The surface covered by the starting nanobody (VHH) was a largely hydrophobic patch on protein N-terminal glutamine amidohydrolase from Mucorales, made up of strands with an adjoining loop and helical segments. The structures described here were computed, and all shifts in binding were likewise predictions, not measurements.

Target sequence: MNHLNQSEPLNLAKQDLIYTRCYCEENIYMLCKLISEKDEPSLEFCNVVFISNPNKTIPVWSQTACVDAYPVVWDYHVILYYYDNVRSVVYDFDSILPFPCASEEYVKKSFYPNLVIPDMFKRYSRLIPAVDYLRGFASDRSHMLKDGLYHAPPPTYPAIKTPKNTMNLPEYIDMEYTVDPIYGVVVDENTFFKALQYRT

Starting nanobody: QVQLVESGGGLVQAGGSLRLSCAASGFTFDIVVAYWYRQAPGKEREWVAAINFDDDLTEYADSVKGRFTISRDNAKNTVYLQMNSLKPEDTAVYYCYVFVFAFYWGQGTQVTVSA

A model of the two together, with the target as the first chain:
């Protein structure tokens, strides 16, 4: 993954990016932070996407964690969507697909949009402009603690906080709508696919 | 192409009222959520109000609560901002910002409140 792609809109080399396994919300936060520092104008084309549902059971294919042909069932998953009216691509650190991946390929291979799935597995998405995510997101990583031990080793950098919040990750995962702009908008899957410029 | 056109700005004396409109066109889908932002000279753009088109849930910045009202007309794909009891501090360019299937900024409309 160390070579630059002529279609890569942000000139990012995946191996140079901050990555902590099981902390997808922070991996995407740090990606947005890098973009804001390296190429601030491009941040307006970036949207953070939280994918979840009321049951915390969202199936996603083409993930590193997939076993054989089965999807992984995440409680939530976080990706970055880039759209500048010319290029439409997805950055998913935990996907086996290209980084970034063309949105059409990402949708087809990650969600299998023609597959009918039971309602309990239906995916909803929260889309947040990257600038709002950087301004509003905070996590004290308490969701990963069980009996005083982290389920997975936390990032080595300090916990992300804002003046107002030390932990609002649950608000981003919850697929009920809020009007506070730091949480963006919640959409059903058809609207999400249209946002990704996917055509049925 | 999605287009947003703000209107209703202008010059008004303190204590007066204005109603801003943001008409959205160029798409076949309804607005999901809309916001008003404003930017005063030399300041960063700041959020003012929000409305969810599904349930009319609204929220306001503290500086405008009780004075401003956001509303919508789905048939016209239009968002409104009723601004009452205007203060010189409300002087700014006002922008609508909407989500349809992506986030879009309007071009802005000037509001000037004289003492």
């Amino acid at each position: 993954m160390n070579h630059l792609n002529q279609s890569e809109p942000l000139n990012l080399a995946k191996q140079d990016l901050i990555y902590t396994r099981c902390y997808c919300e922070e991996n995407i936060y740090m990606l947005c932070k890098l973009i804001s520092e390296k190429d601030e104008p491009s941040l307006e084309f970036c949207n953070v996407v939280f994918i979840s549902n009321p049951n915390k059971t969202i199936p996603v294919w083409s993930q590193t964690a997939c076993v054989d042909a089965y999807p992984v069932v995440w409680d939530y998953h976080v990706i970055l969507y880039y759209y500048d009216n010319v290029r439409s691509v997805v950055y998913d650190f935990d996907s086996i697909l290209p980084f970034p991946c063309a949105s059409e390929e990402y949708v087809k291979k990650s969600f299998y949009p023609n597959l009918v799935i039971p309602d309990m597995f239906k995916r909803y998405s929260r889309l947040i402009p990257a600038v709002d995510y950087l301004r509003g997101f905070a996590s004290d990583r308490s969701h990963m603690l069980k009996d005083g031990l982290y389920h997975a080793p936390p990032p080595t950098y300090p916990a992300i906080k804002t003046p107002k919040n030390t932990m609002n990750l649950p608000e981003y995962i919850d697929m009920e709508y809020t009007v506070d702009p730091i949480y963006g908008v919640v959409v059903d899957e058809n609207t999400f696919f249209k946002a990704l410029q996917y055509r049925t | 192409q999605v287009q947003l056109v703000e209107s209703g700005g202008g010059l008004v004396q303190a204590g007066g009222s204005l109603r801003l409109s943001c008409a959205a066109s160029g798409f076949t889908f309804d607005i999901v959520v809309a916001y008003w932002y404003r930017q005063a000279p030399g300041k960063e753009r700041e959020w003012v109000a929000a409305i969810n088109f599904d349930d009319d849930l609204t929220e306001y910045a503290d500086s405008v609560k009780g004075r401003f009202t956001i509303s919508r007309d789905n048939a016209k794909n239009t968002v409104y901002l009723q601004m009452n009891s205007l203060k010189p501090e409300d002087t700014a360019v006002y922008y609508c910002y909407v989500f349809v299937f992506a986030f879009y900024w309007g071009q802005g409309t000037q509001v000037t409140v004289s003492a």

Residues are numbered sequentially along each chain, without an antibody numbering scheme. In the starting model, CDR3 lay across the target's strands, where F99 and F103 together covered target N47, L127, P129, V185 and V187. CDR2 met the target loop carrying Y177 and V179. Binder Y35 and W47 rested against target P181, and binder F29 against target K194. Each variant was made by editing the best design so far, called the parent, and was compared with it.

## Variant 1: L57I, F99L and F101L

Combining L57I in CDR2 with F99L and F101L in CDR3 was predicted to be highly damaging. In the parent, L57 lay against target V179, F99 covered target L127, V185 and V187, and F101 grazed target K194, A195 and Q197. The variant could not be placed reliably on the target. Shrinking F99 may have left a hydrophobic surface poorly filled, but the three effects could not be separated. The starting design remained the parent.

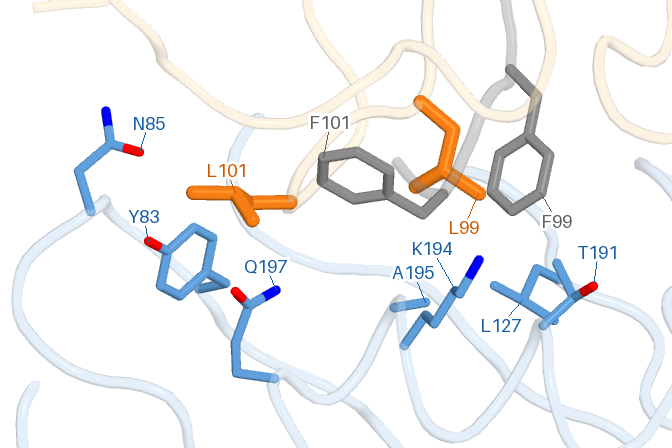
F99L and F101L are shown with old side chains in gray, new ones in orange and target residues, including L127, K194 and A195, in blue. Dashes in these pictures mark polar contacts in a single prediction; the discussion ignores those that don't recur across predictions.

## Variant 2: V100G

Predicted affinity decreased with V100G in CDR3, and the edit was dropped. The valine had made only marginal contact with target T191, yet the glycine variant had no dependable binding mode. Glycine allows much more backbone freedom than β-branched valine, so the cost may have come from loosening the loop that presented F99 and F103.

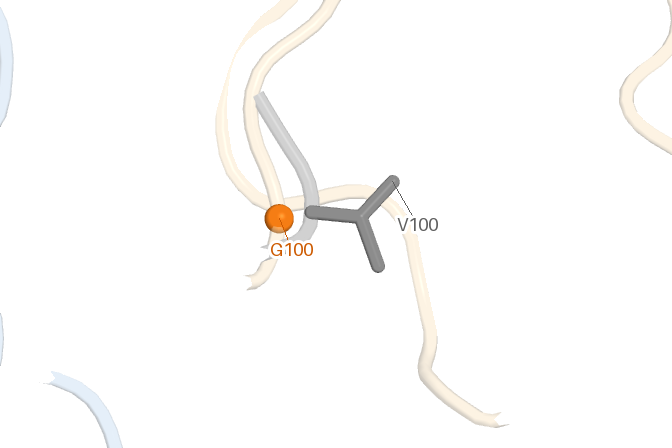
V100G is shown with the variant overlaid on the parent's pose and no target residue near enough to be drawn.

## Variant 3: F101L

On its own, the CDR3 edit F101L was expected to enhance affinity. Whereas phenylalanine had only brushed target K194, A195 and Q197, leucine packed against K194. A smaller, more flexible side chain probably fitted better along the hydrocarbon portion of that lysine. This variant became the parent, and its result suggested that the loss in variant 1 had involved L57I, F99L or both.

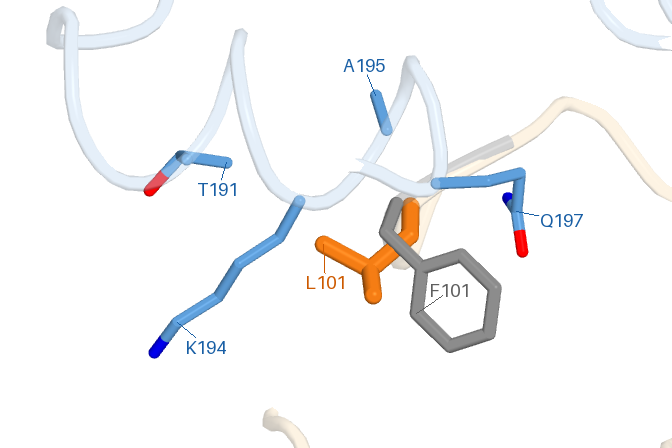
F101L is shown beside target T191, K194, A195 and Q197.

## Variant 4: Y35E

The CDR1 edit Y35E was expected to reduce affinity sharply and was not retained. The tyrosine had rested on target P181, a favorable kind of pairing between an aromatic face and a proline ring. With glutamate, no convincing complex emerged. The edit probably both removed that packing and put a charge where it was costly to shield from water.

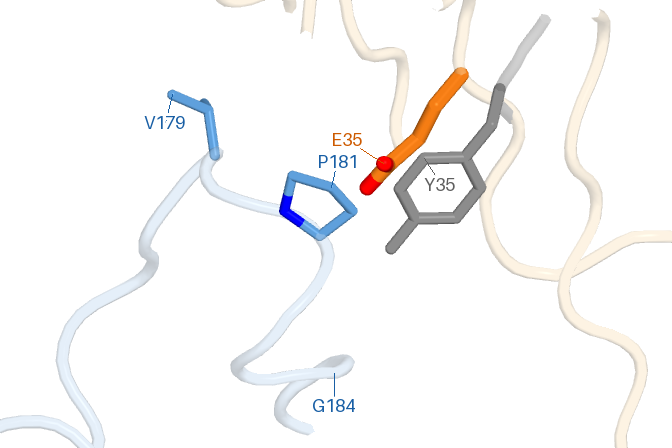
Y35E is shown with target V179, P181 and G184.

## Variant 5: L57F

With L57F in CDR2, predicted affinity decreased, so leucine stayed. Both side chains packed against target V179, and the larger ring found no additional partner. Meanwhile, binder F103 lost its contact with target N47. Accommodating the ring may have shifted the nanobody enough to disturb CDR3.

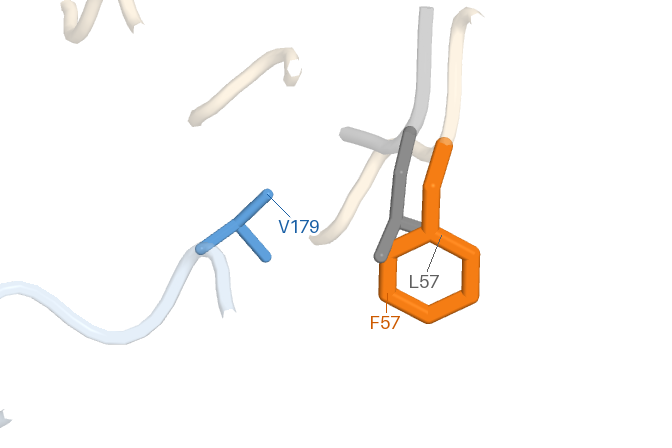
L57F is shown next to target V179.

## Variant 6: E59L

E59L, also in CDR2, was predicted to be tolerated, leaving affinity about the same. Leucine kept the glutamate's contact with target V179 and added one with target D180. The position therefore seemed not to need its charge, although a nonpolar side chain beside an aspartate offered no evident benefit. The parent was kept.

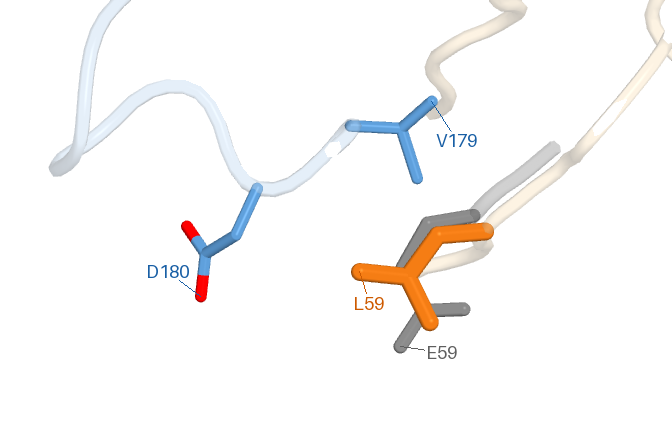
E59L is shown with target V179 and D180.

## Variant 7: Y97F

Predicted affinity decreased steeply when Y97F was introduced at the base of CDR3. The tyrosine had made only glancing contact with target P129, but removing its hydroxyl left the binding mode unresolved. That contact did not explain so large a loss. The hydroxyl may have suited the polar surroundings near target D132, and tyrosine was retained.

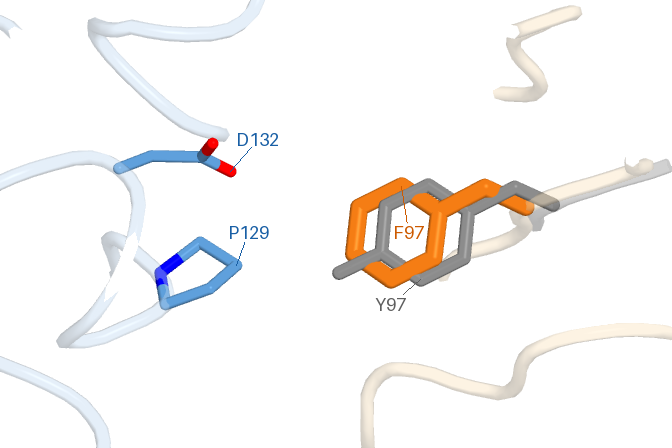
Y97F is shown near target P129 and D132.

## Variant 8: V32F

V32F in CDR1 was predicted to be damaging and was set aside. Phenylalanine packed against target V185, as valine had, without reaching anything new. The contacts gave no clear reason for the decline, although a rigid aromatic ring may have been an awkward shape for this space.

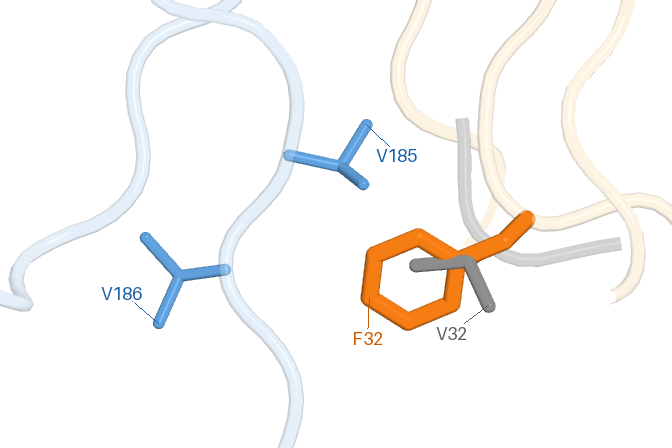
V32F is shown beside target V185 and V186.

## Variant 9: Y97W

The CDR3 edit Y97W was expected to reduce affinity greatly. In place of tyrosine's light contact with target P129, tryptophan offered a broader ring system, but the model no longer settled on a trustworthy arrangement. Extra aromatic surface apparently could not stand in for tyrosine's shape and polar tip. The parent was unchanged.

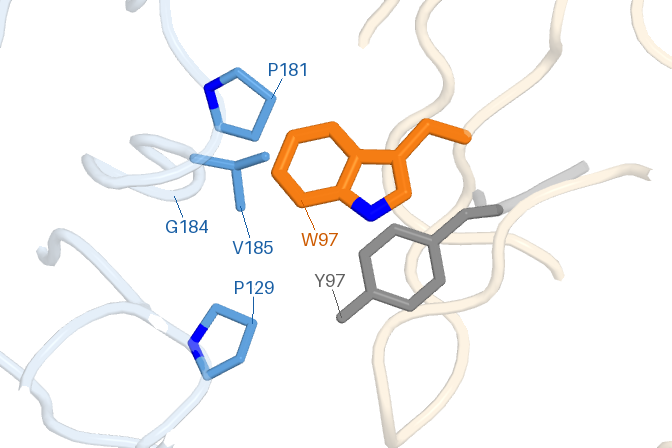
Y97W is shown among target P129, P181, G184 and V185.

## Variant 10: F103L

F103L in CDR3 was predicted to be severely damaging and was discarded. The phenylalanine had spanned target N47, L127, P129 and V185, and with leucine the nanobody could not be positioned with confidence. Since leucine is also hydrophobic, this site probably depended on the breadth and flatness of the ring.

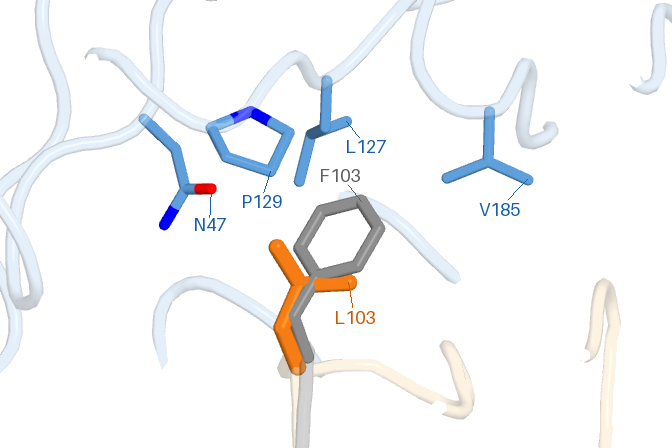
F103L is shown with target N47, L127, P129 and V185, with the variant overlaid on the parent's pose.

## Variant 11: F29D, V33W and F103Q

A large decrease in predicted affinity followed F29D and V33W in CDR1 together with F103Q in CDR3. In the parent, F29 had packed on target K194, V33 on target V185, and F103 across the strands. No reliable complex was obtained after two of these residues became polar and the third much bulkier. Losing F103 could have been sufficient, given variant 10, but no edit was isolated and none was kept.

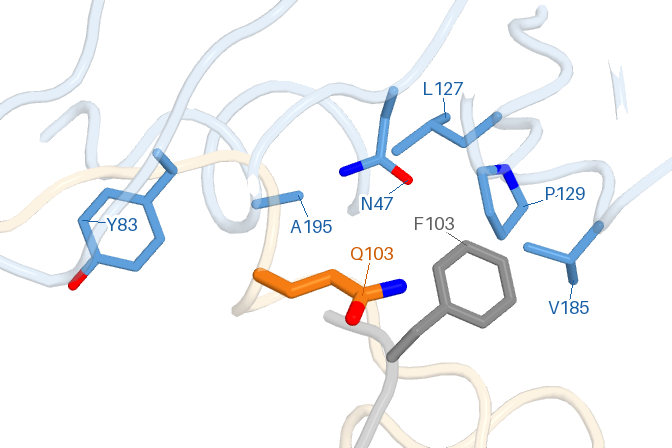
F103Q is shown near target N47, L127, P129 and V185, with the variant superposed on the parent's pose.

## Variant 12: A50Y

Enlarging a CDR2 residue through A50Y was expected to reduce affinity. Alanine had sat against target V179, whereas tyrosine only skimmed target Y177 and T178. Binder L57 also lost V179, although L101 gained contact with target A195. The ring probably lacked room and displaced CDR2 from the valine, so alanine was preserved.

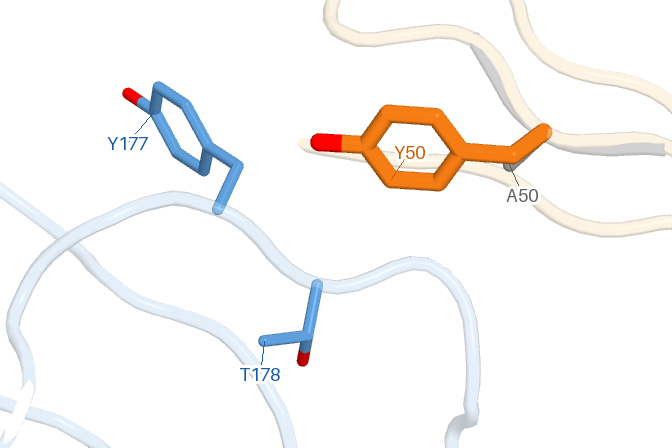
A50Y is shown with target Y177 and T178, with the parent laid onto the variant's pose.

## Variant 13: D56N, F99Y and L101F

D56N in CDR2, combined with F99Y and L101F in CDR3, was predicted to be strongly damaging. D56 had no consistent target contact, but F99 had covered target L127, V185 and V187, and L101 had lain along target K194. The variant's placement was uncertain. L101F undid an earlier gain, and F99Y may have pushed a hydroxyl into a nonpolar site, though their shares of the loss were unknown. All three edits were dropped.

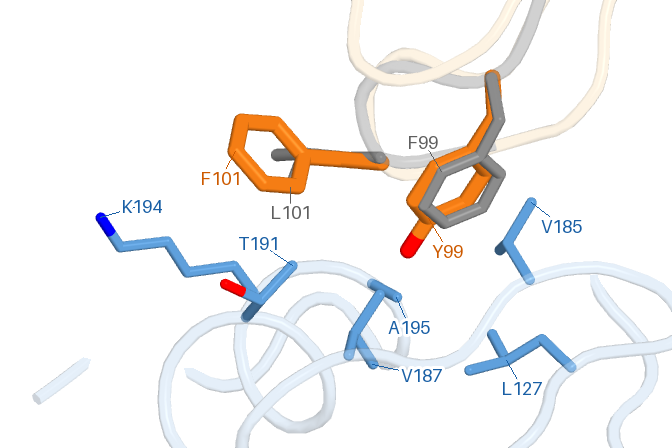
F99Y and L101F are shown with target L127, V185, V187, K194 and A195.

## Variant 14: Y97L

For Y97L in CDR3, predicted affinity decreased markedly, and the parent again stood. The tyrosine's faint contact with target P129 gave way to a model with no well-defined docking position. Phenylalanine, tryptophan and leucine had now all fared poorly here, suggesting that hydrophobic surface alone did not satisfy this position.

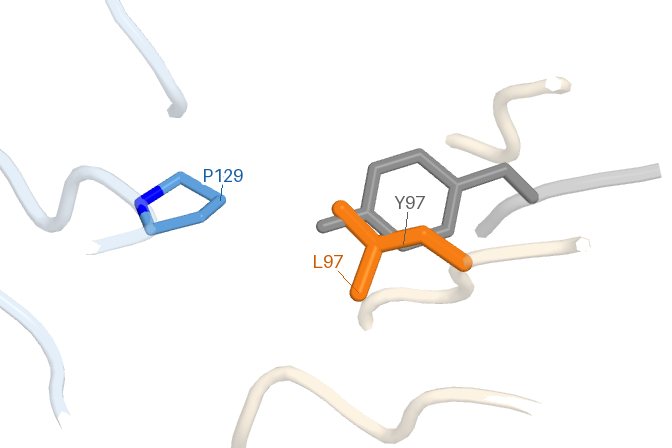
Y97L is shown beside target P129.

## Variant 15: D54E

The CDR2 edit D54E was predicted to be advantageous. Aspartate had scarcely reached target Y177, whereas glutamate packed against it, and binder L101 gained contact with target A195. Because the charge was unchanged, the benefit probably came from the reach of one extra methylene group. The new parent carried F101L and D54E.

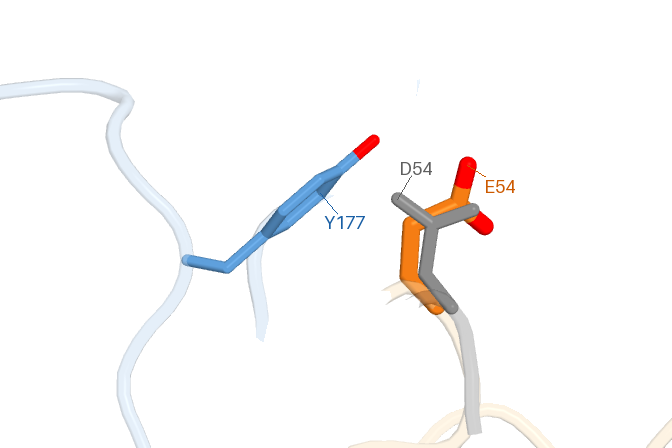
D54E is shown next to target Y177.

## Variant 16: V32K, D55N and Y97R

Predicted affinity increased with V32K in CDR1, D55N in CDR2 and Y97R in CDR3, and all three were carried forward. In this parent, V32 only grazed target V186, whereas lysine packed against target V187 and T191. Y97 had lightly touched target P129 and D132, whereas arginine packed on the proline and formed a salt bridge with the aspartate. Position 55 stayed in marginal contact with target Y177, and E54 lost its packing there.

Arginine's hydrocarbon stem and charged tip plausibly suited a site that was part nonpolar and part acidic, consistent with the poor showing of the more hydrophobic replacements. Lysine may similarly have reached surface that phenylalanine could not. The gain, however, could be assigned only to the three edits together.

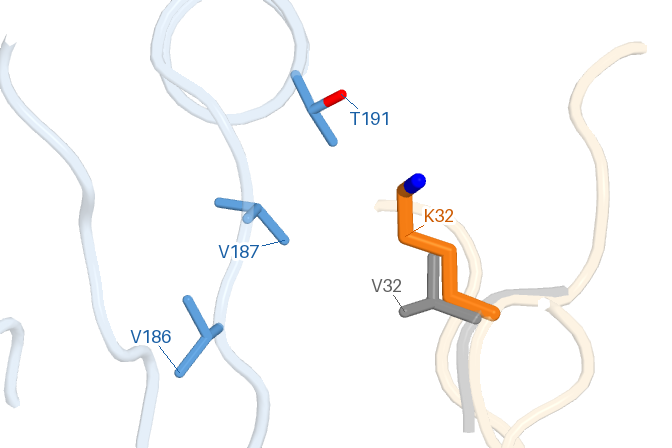
V32K is shown with target V186, V187 and T191.

## Variant 17: N52W

N52W in CDR2 was expected to reduce affinity substantially and was not adopted. The asparagine had both hydrogen-bonded to target Y177 and packed against it. Tryptophan did neither and lay on target T178 instead, while binder K32 lost target V187 and binder A50 lost target V179. The bulky ring probably removed a specific polar interaction and unseated other parts of the interface.

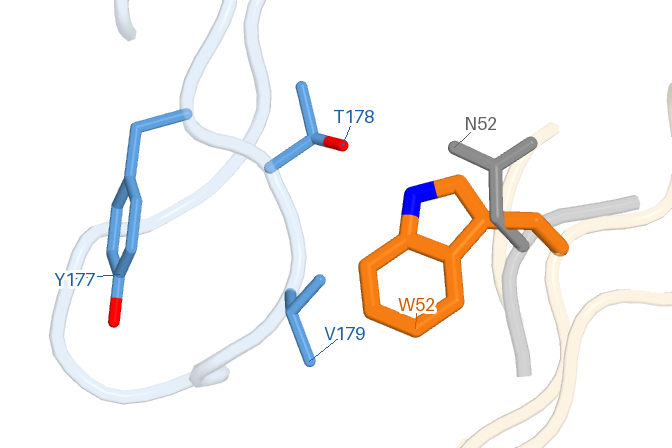
N52W is shown with target Y177, T178 and V179.

## What the predictions favored

The best design was variant 16, which differed from the start by V32K, D54E, D55N, Y97R and F101L. Its predicted affinity was far higher than that of the starting nanobody, and its interface was modelled with confidence.

Final nanobody: QVQLVESGGGLVQAGGSLRLSCAASGFTFDIKVAYWYRQAPGKEREWVAAINFENDLTEYADSVKGRFTISRDNAKNTVYLQMNSLKPEDTAVYYCRVFVLAFYWGQGTQVTVSA

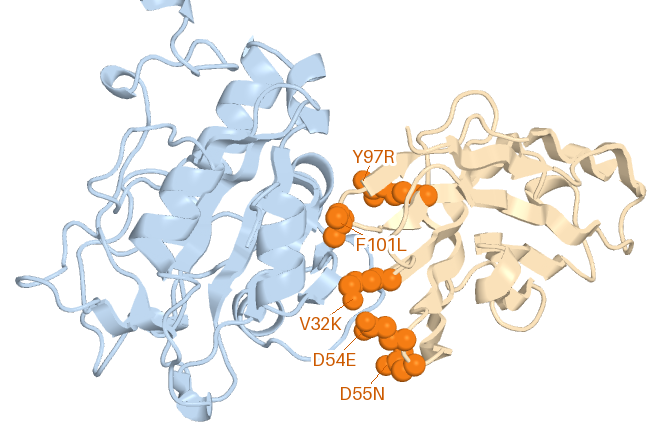
The whole final complex is shown with the target in pale blue, the binder in pale orange and the side chains that differ from the start as orange spheres.

The predictions favored aromatic cover for the target's hydrophobic surface. Binder F103 lay over target L127, P129 and V185, and F99 over L127, V185 and V187, although F99 was only ever edited alongside other residues. Binder Y35, Y37 and W47 gathered around target P181. Against target K194 and A195, leucine was preferred to phenylalanine at binder position 101, with F29 also packing on the lysine.

Around this core, the models favored side chains that combined packing with polarity. Binder N52 hydrogen-bonded to target Y177, and glutamate was preferred to aspartate at position 54, although its packing on Y177 did not persist. Binder R97 paired with target D132 and K32 reached target V187 and T191, two residues supported only as part of a joint change. Beside target V179, a small residue suited binder position 50, while position 59 accepted either glutamate or leucine.

The changes to avoid, according to the predictions, were large rings at binder positions 32, 50, 52 and 57, glycine at 100, an acidic residue at 35, more hydrophobic replacements for tyrosine at 97, and loss of the aromatic ring at 103.